# Reading a minibinder's interface, one edit at a time

Our target is a pathogenicity island protein: MQAVKEDYNLDEQAQRIGLITGISNEIYYCSISYLSTVYLEYIDNTWTAWRESYIPKLNKRTSYKVIATGSFELVLARLKNYLNYIKRSK

Our starting design is a minibinder of 73 residues: MSNDEIEELMLSAMNEAKFSSEKIAHVMVVVKVAARKMPKLAQKFAEDVLELYKQGKLEEIKEKIKEFIKELQ

The site lies mostly on the target's β-strands. Binder helix 2 covers a hydrophobic patch that includes target Ile23, Ile27, Tyr29, Tyr39 and Trp50, with the acidic Glu26, Glu41 and Glu52 nearby. Binder helix 1 meets target Tyr54, Asn59, Lys60 and Arg61.

Every structure and effect on binding here is a prediction model's presumably reasonable guess; nothing is measured. We compare each variant with the working design, meaning the best so far.

## p.Arg36Ser

Binder Arg36, on helix 2, forms a salt bridge with target Glu41 and rests against Ile43. With serine here, the binder is predicted to fall far short of the working design. The model finds no reliable pose, probably because serine has neither the charge nor the reach for those partners. Arginine stays.

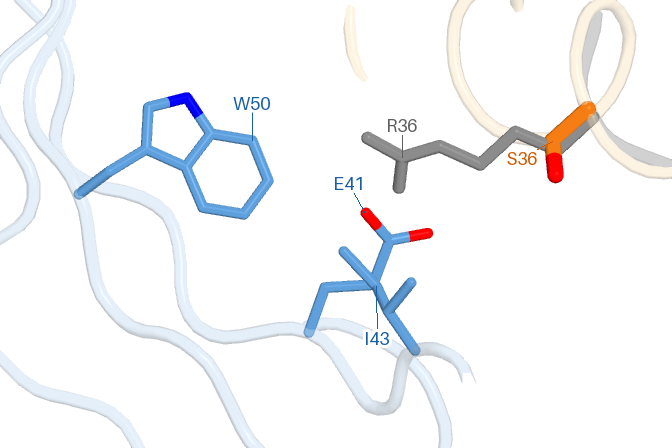
Here p.Arg36Ser is laid onto the earlier design's pose, with the old side chain gray, the new one orange, and target Glu41, Ile43 and Trp50 blue. Each close-up shows one of several predicted models, with close polar atoms joined by dashes; the text counts only contacts that most of the models share.

## p.Lys32Ile

One turn away, binder Lys32 lies across target Tyr39 and Trp50 and pairs with Glu52, close to the like-charged Arg61. Given isoleucine, the model expects greatly diminished binding. It cannot place the binder confidently, which suggests that hydrophobic bulk is no substitute for a long chain with a charged tip. We keep lysine.

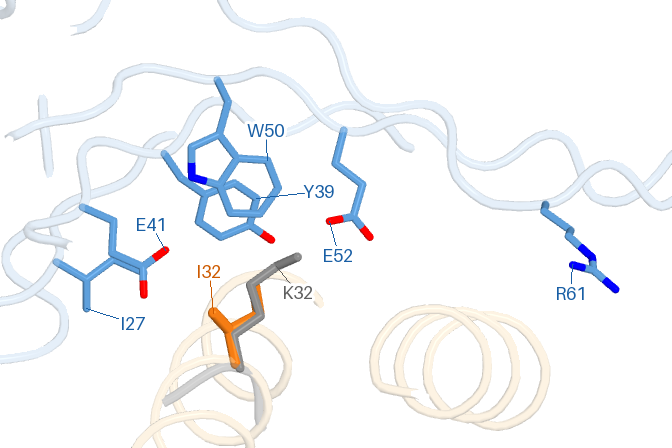
The edit p.Lys32Ile is shown among target Tyr39, Trp50, Glu52 and Arg61.

## p.His26Val

Binder His26, also on helix 2, only grazes target Tyr29. If it becomes valine, binding is probably compromised. No dependable pose emerges, and so faint a contact hardly explains why, though β-branched valine may sit poorly in the helix. Histidine remains.

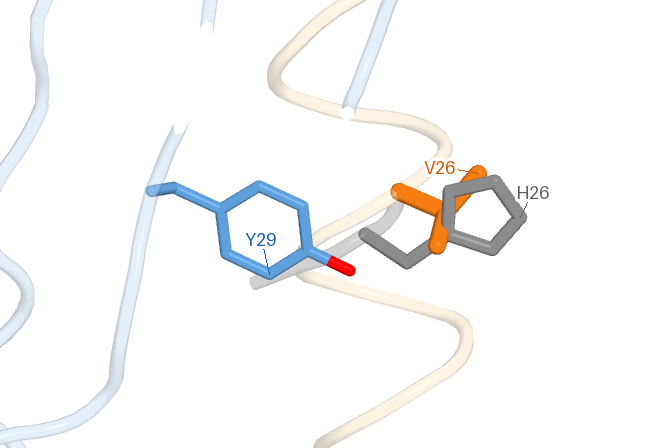
We see p.His26Val beside target Tyr29.

## p.Lys32Gln

Now glutamine replaces the binder lysine that spans target Tyr39 and Trp50 to reach Glu52. This variant underperforms the working design by a large predicted margin, and its placement is uncertain. Glutamine is polar but neutral, so the missing salt bridge is a likely cause. We drop the edit.

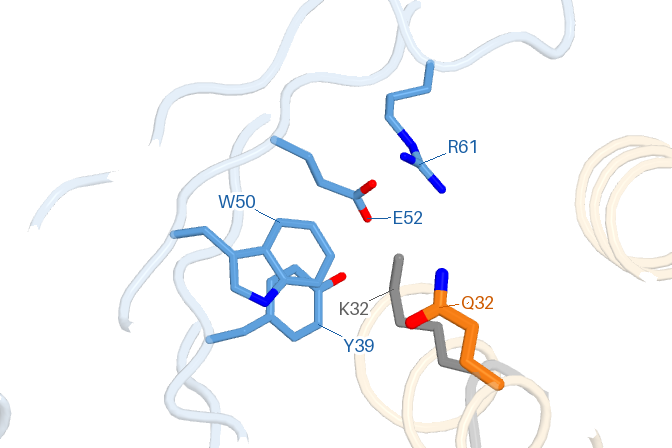
This view shows p.Lys32Gln with target Tyr39, Trp50, Glu52 and Arg61.

## p.Glu7Leu

On helix 1, binder Glu7 leans on target Arg61 and forms a salt bridge with it, but also sits near the negative Glu52. Given leucine, the model expects diminished binding and offers no trustworthy pose. Losing the carboxylate apparently costs more than any relief from repulsion repays. Glutamate stays.

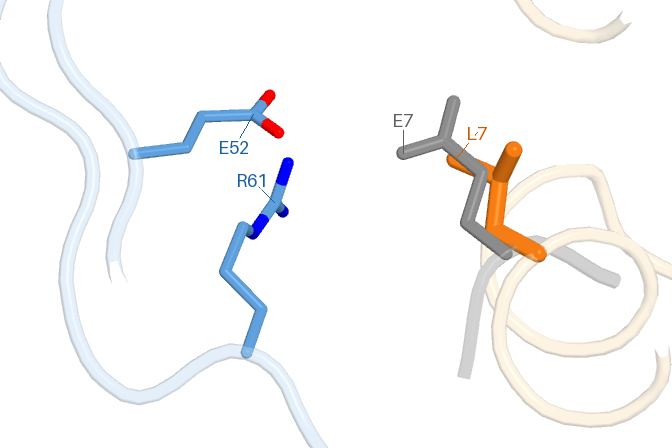
Target Glu52 and Arg61 are drawn around p.Glu7Leu.

## p.Glu22Trp

Binder Glu22, early in helix 2, just brushes target Tyr29. If it becomes tryptophan, binding probably suffers severely. The pose is unresolved, and the original contacts give no explanation; the large ring may simply be hard to accommodate. We leave this edit behind.

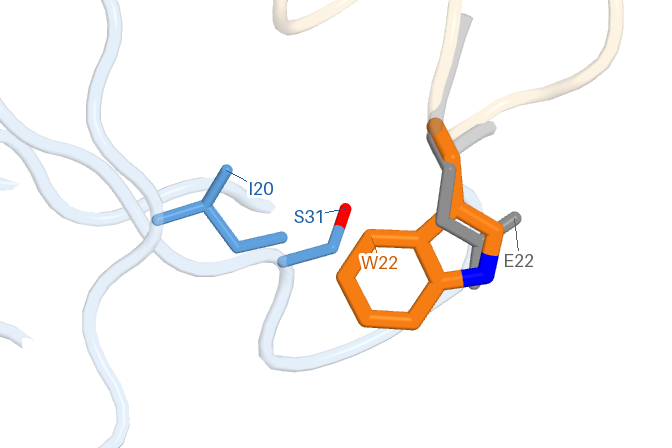
The edit p.Glu22Trp appears with target Ile20 and Ser31.

## p.Glu7Gln

Glutamine preserves the shape of binder Glu7 while removing the charge that faces target Arg61 and Glu52. This binder is predicted to trail the working design badly. With no convincing pose to inspect, we can only infer that an amide cannot do the carboxylate's job. We retain glutamate.

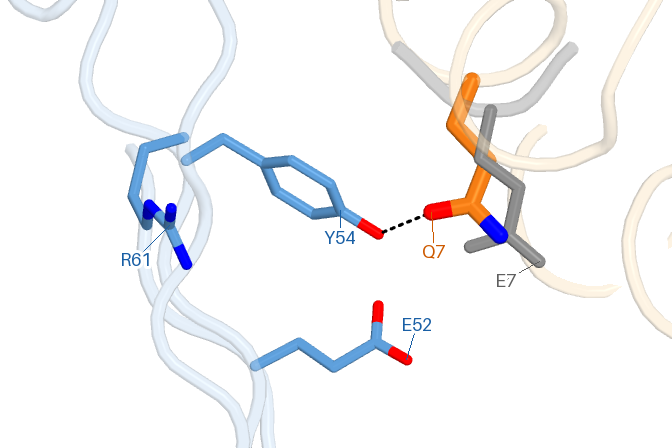
We see p.Glu7Gln near target Glu52, Tyr54 and Arg61.

## p.Glu7Ala

Alanine cuts the same binder side chain, the partner of target Arg61, down to a methyl group. The model expects much weaker binding and cannot settle on a pose. Alanine suits helices well, so the loss more likely reflects missing side-chain interactions. The working design is unchanged.

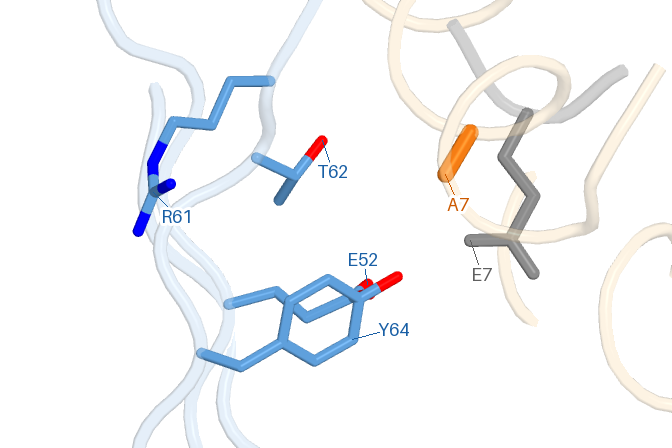
This view places p.Glu7Ala with target Glu52, Arg61, Thr62 and Tyr64.

## p.Lys32Arg

Arginine keeps the positive charge that binder Lys32 carries past target Tyr39 and Trp50 to Glu52. With this edit, binding is probably compromised, though less than with isoleucine or glutamine. The pose is again doubtful. Charge seems to help, but the broader guanidinium group may fit poorly near target Arg61. Lysine stays.

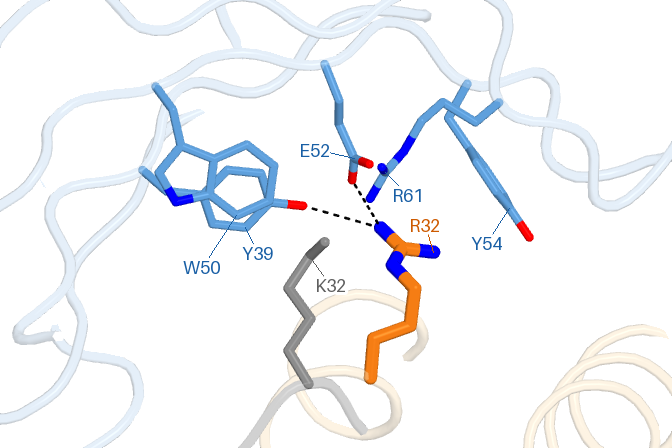
Target Tyr39, Trp50, Glu52 and Arg61 surround p.Lys32Arg.

## p.Leu11Phe

Binder Leu11, on helix 1, sits against target Tyr54. The binder with phenylalanine roughly matches the working design in predicted binding. The ring touches target Tyr54 and Asn59, while binder Ser21 and Ile24 lose their contacts with target Leu35. Gains and losses may cancel, and we do not adopt the edit.

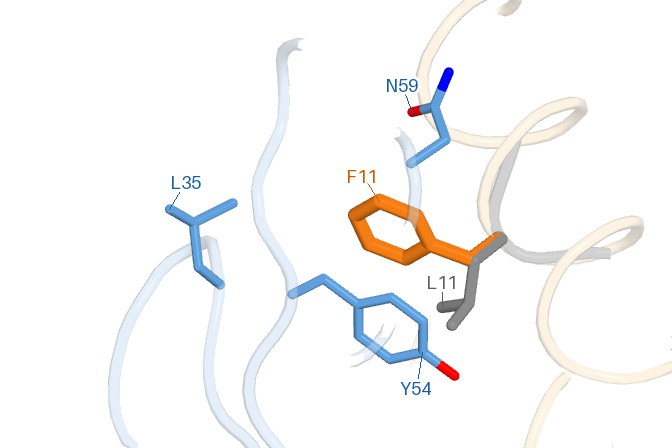
The edit p.Leu11Phe is drawn with target Leu35, Tyr54 and Asn59.

## p.Leu11Arg

Next, the binder leucine against target Tyr54 becomes arginine. Given this edit, the model expects greatly improved binding. Arg11 lies against target Tyr54 and Asn59 and also hydrogen-bonds to Tyr54. Phenylalanine reaches the same residues without benefit, so the polar tip plausibly makes the difference.

The pose shifts too, which may contribute. Binder Asn15 gains a hydrogen bond to target Asn59, and binder Arg36 settles against target Glu41. Binder Glu7 gives up its salt bridge with target Arg61, and binder Ser21 leaves target Tyr34 and Leu35. This variant becomes the working design.

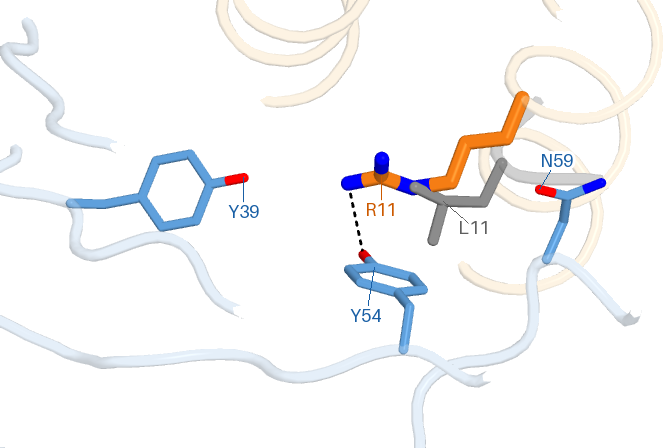
We see p.Leu11Arg beside target Tyr39, Tyr54 and Asn59.

## p.Glu7Leu, revisited

Binder Glu7 now hydrogen-bonds to target Tyr54, still close to Glu52. If leucine replaces it here, binding is probably severely compromised. No reliable pose results. The earlier salt bridge therefore cannot be the whole story; glutamate seems useful as a polar partner in either arrangement, and we keep it.

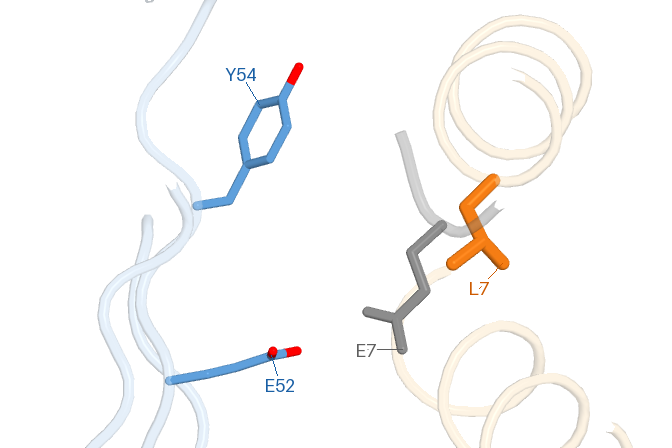
This view shows p.Glu7Leu with target Glu52 and Tyr54.

## p.Ala25Leu

Binder Ala25, on helix 2, rests its methyl group on target Tyr29. The binder with leucine is predicted to outbind the working design. Leu25 keeps that contact and reaches target Thr37, while binder His26 gains a hydrogen bond to target Tyr29. The longer side chain likely fills spare room over the strands. We carry it forward alongside Arg11.

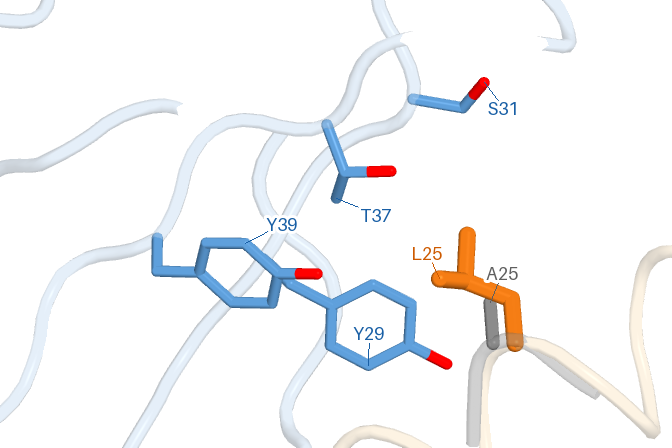
Target Tyr29, Ser31, Thr37 and Tyr39 frame p.Ala25Leu.

## p.His26Ile

Binder His26, now hydrogen-bonded to target Tyr29, becomes isoleucine. The model expects sharply diminished binding and cannot position the binder with confidence. The lost bond may matter, but valine also fares poorly where there is no such bond to lose, which points toward their shared β-branching. Histidine stays.

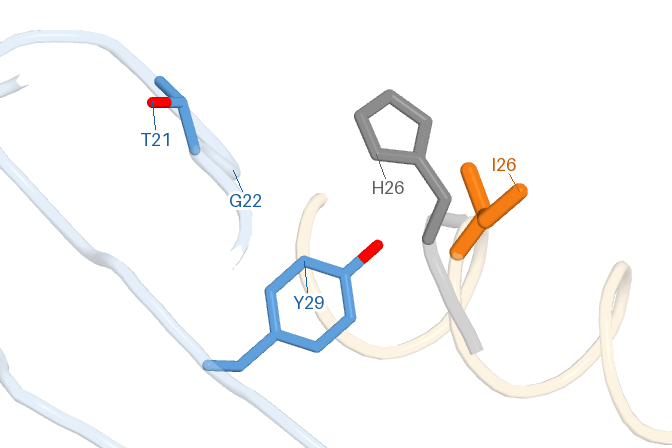
The edit p.His26Ile appears near target Thr21, Gly22 and Tyr29.

## p.Lys37Arg

Binder Lys37, on helix 2, pairs with target Glu26 and hydrogen-bonds to the backbone of Tyr42. If it becomes arginine, binding is probably weakened. The salt bridge survives but the backbone bond goes, suggesting that lysine's compact tip serves both partners better. We keep lysine.

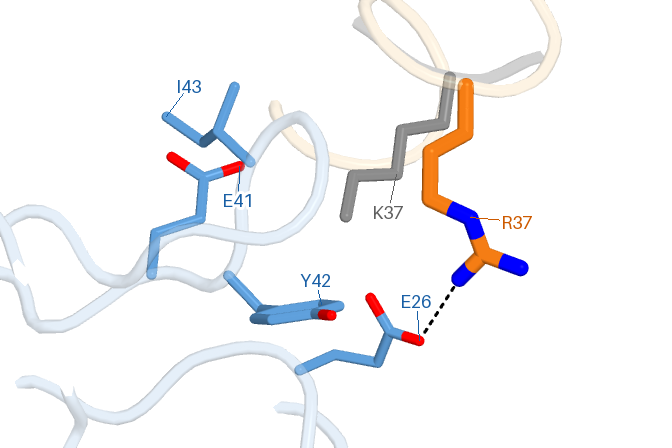
We see p.Lys37Arg with target Glu26, Glu41, Tyr42 and Ile43.

## p.Val29Ala

Binder Val29, midway along helix 2, presses on target Ile27, Tyr29 and Tyr39. With alanine, the binder is predicted to outbind the working design. Ala29 still touches Ile27 and Tyr29 but leaves Tyr39, and binder His26 loses its hydrogen bond to target Tyr29. Those losses do not explain a gain. Perhaps a smaller, helix-friendly residue lets the helix sit more comfortably. We carry Ala29 forward.

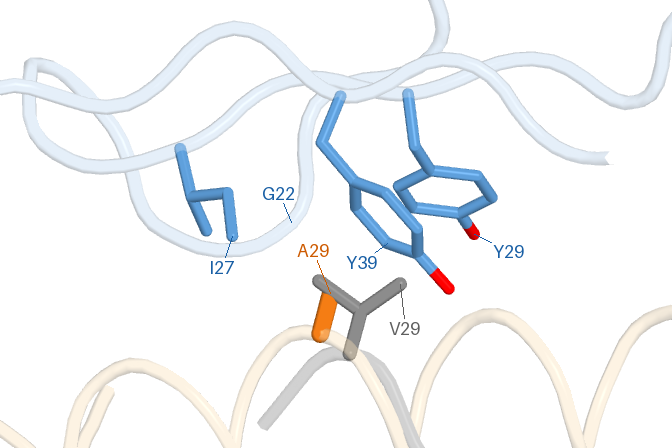
This view shows p.Val29Ala among target Gly22, Ile27, Tyr29 and Tyr39.

## p.Lys32Tyr

Binder Lys32 currently touches target Ile27, Tyr39 and Trp50 while pairing with Glu52. Given tyrosine, the model expects greatly diminished binding. The ring meets target Tyr39, Trp50 and Glu41, hydrogen-bonding to the last, but loses Ile27 and the salt bridge. Binder Lys37 also packs closer to target Glu26 and loses its bond to the Tyr42 backbone. The new contacts apparently cannot replace the charge pair, so lysine remains.

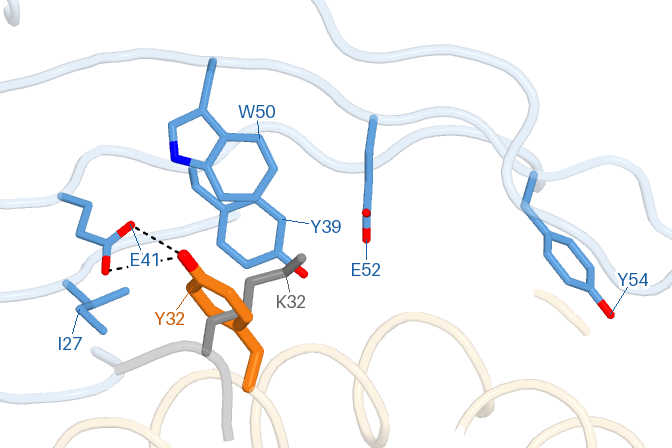
Target Tyr39, Glu41, Trp50 and Glu52 are drawn around p.Lys32Tyr.

## p.His26Phe

Binder His26 now lies against target Gly22. If it becomes phenylalanine, binding is probably about the same. The new ring also covers Gly22, suggesting that a flat side chain without β-branching matters more here than hydrogen bonding. With no clear gain, we retain histidine.

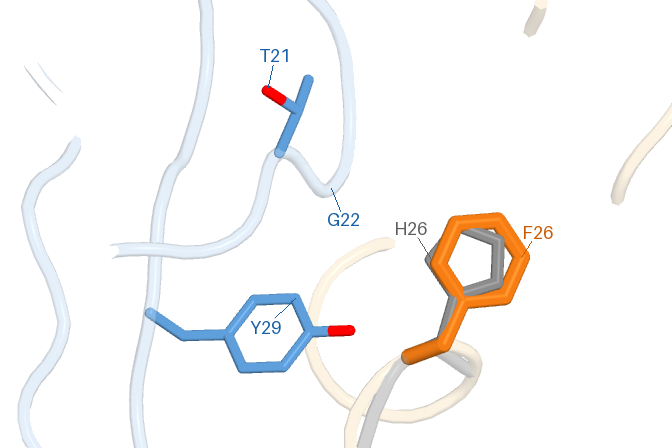
The edit p.His26Phe is shown with target Thr21, Gly22 and Tyr29.

## p.Lys32Met

Methionine offers a flexible, uncharged chain in place of binder Lys32, the partner of target Ile27, Tyr39, Trp50 and Glu52. This binder is predicted to underperform the working design by a wide margin. Met32 keeps only Tyr39 and Trp50. Although binder Arg11 picks up a salt bridge with target Glu52, the positive charge seems to be needed at position 32 itself. Lysine stays.

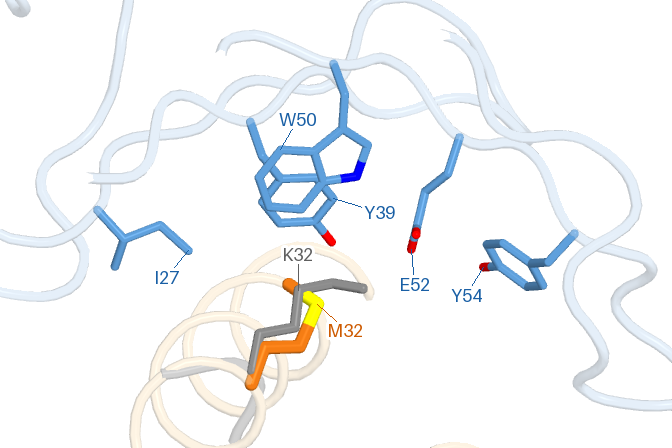
We see p.Lys32Met among target Ile27, Tyr39, Trp50 and Glu52.

## The resulting design

The best design overall carries p.Leu11Arg/p.Ala25Leu/p.Val29Ala, and its predicted binding is far better than that of the start.

Its sequence is: MSNDEIEELMRSAMNEAKFSSEKILHVMAVVKVAARKMPKLAQKFAEDVLELYKQGKLEEIKEKIKEFIKELQ

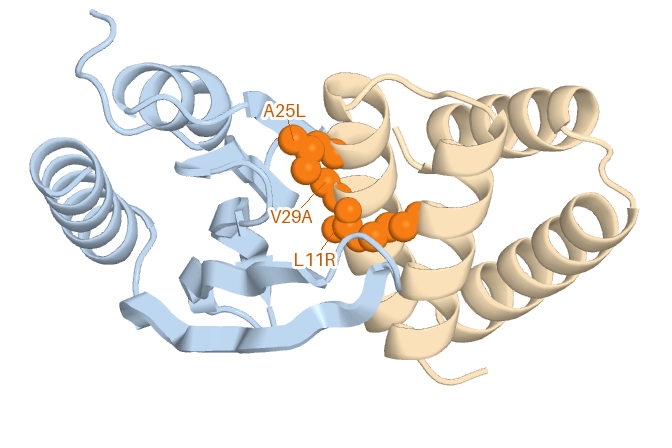
The whole final complex shows the target in pale blue and the binder in pale orange, with side chains that differ from the start as orange spheres.

## What this target wants from a binder

The predictions favor a helix that fits closely over the target's hydrophobic strands and offers positive charges to the surrounding glutamates. Binder Lys32 pairs with target Glu52, Arg36 with Glu41, and Lys37 with Glu26. For packing, they prefer leucine at binder position 25, over target Tyr29 and Thr37, and a small alanine at 29. Binder Val30 and Val33 cover target Ile23, though no variant tests them.

On helix 1, the predictions favor arginine at 11, which both lies against target Tyr54 and hydrogen-bonds to it. They also favor glutamate at 7, although its final contacts do not show why. On helix 2, position 26 accepts a flat ring, either histidine or phenylalanine.

In the binder, the predictions argue against neutral replacements at 7, 32 and 36, β-branched residues at 26, and tryptophan at 22. Even arginine for lysine at 32 or 37 is expected to weaken binding, so the shape that delivers a charge appears to matter along with the charge itself.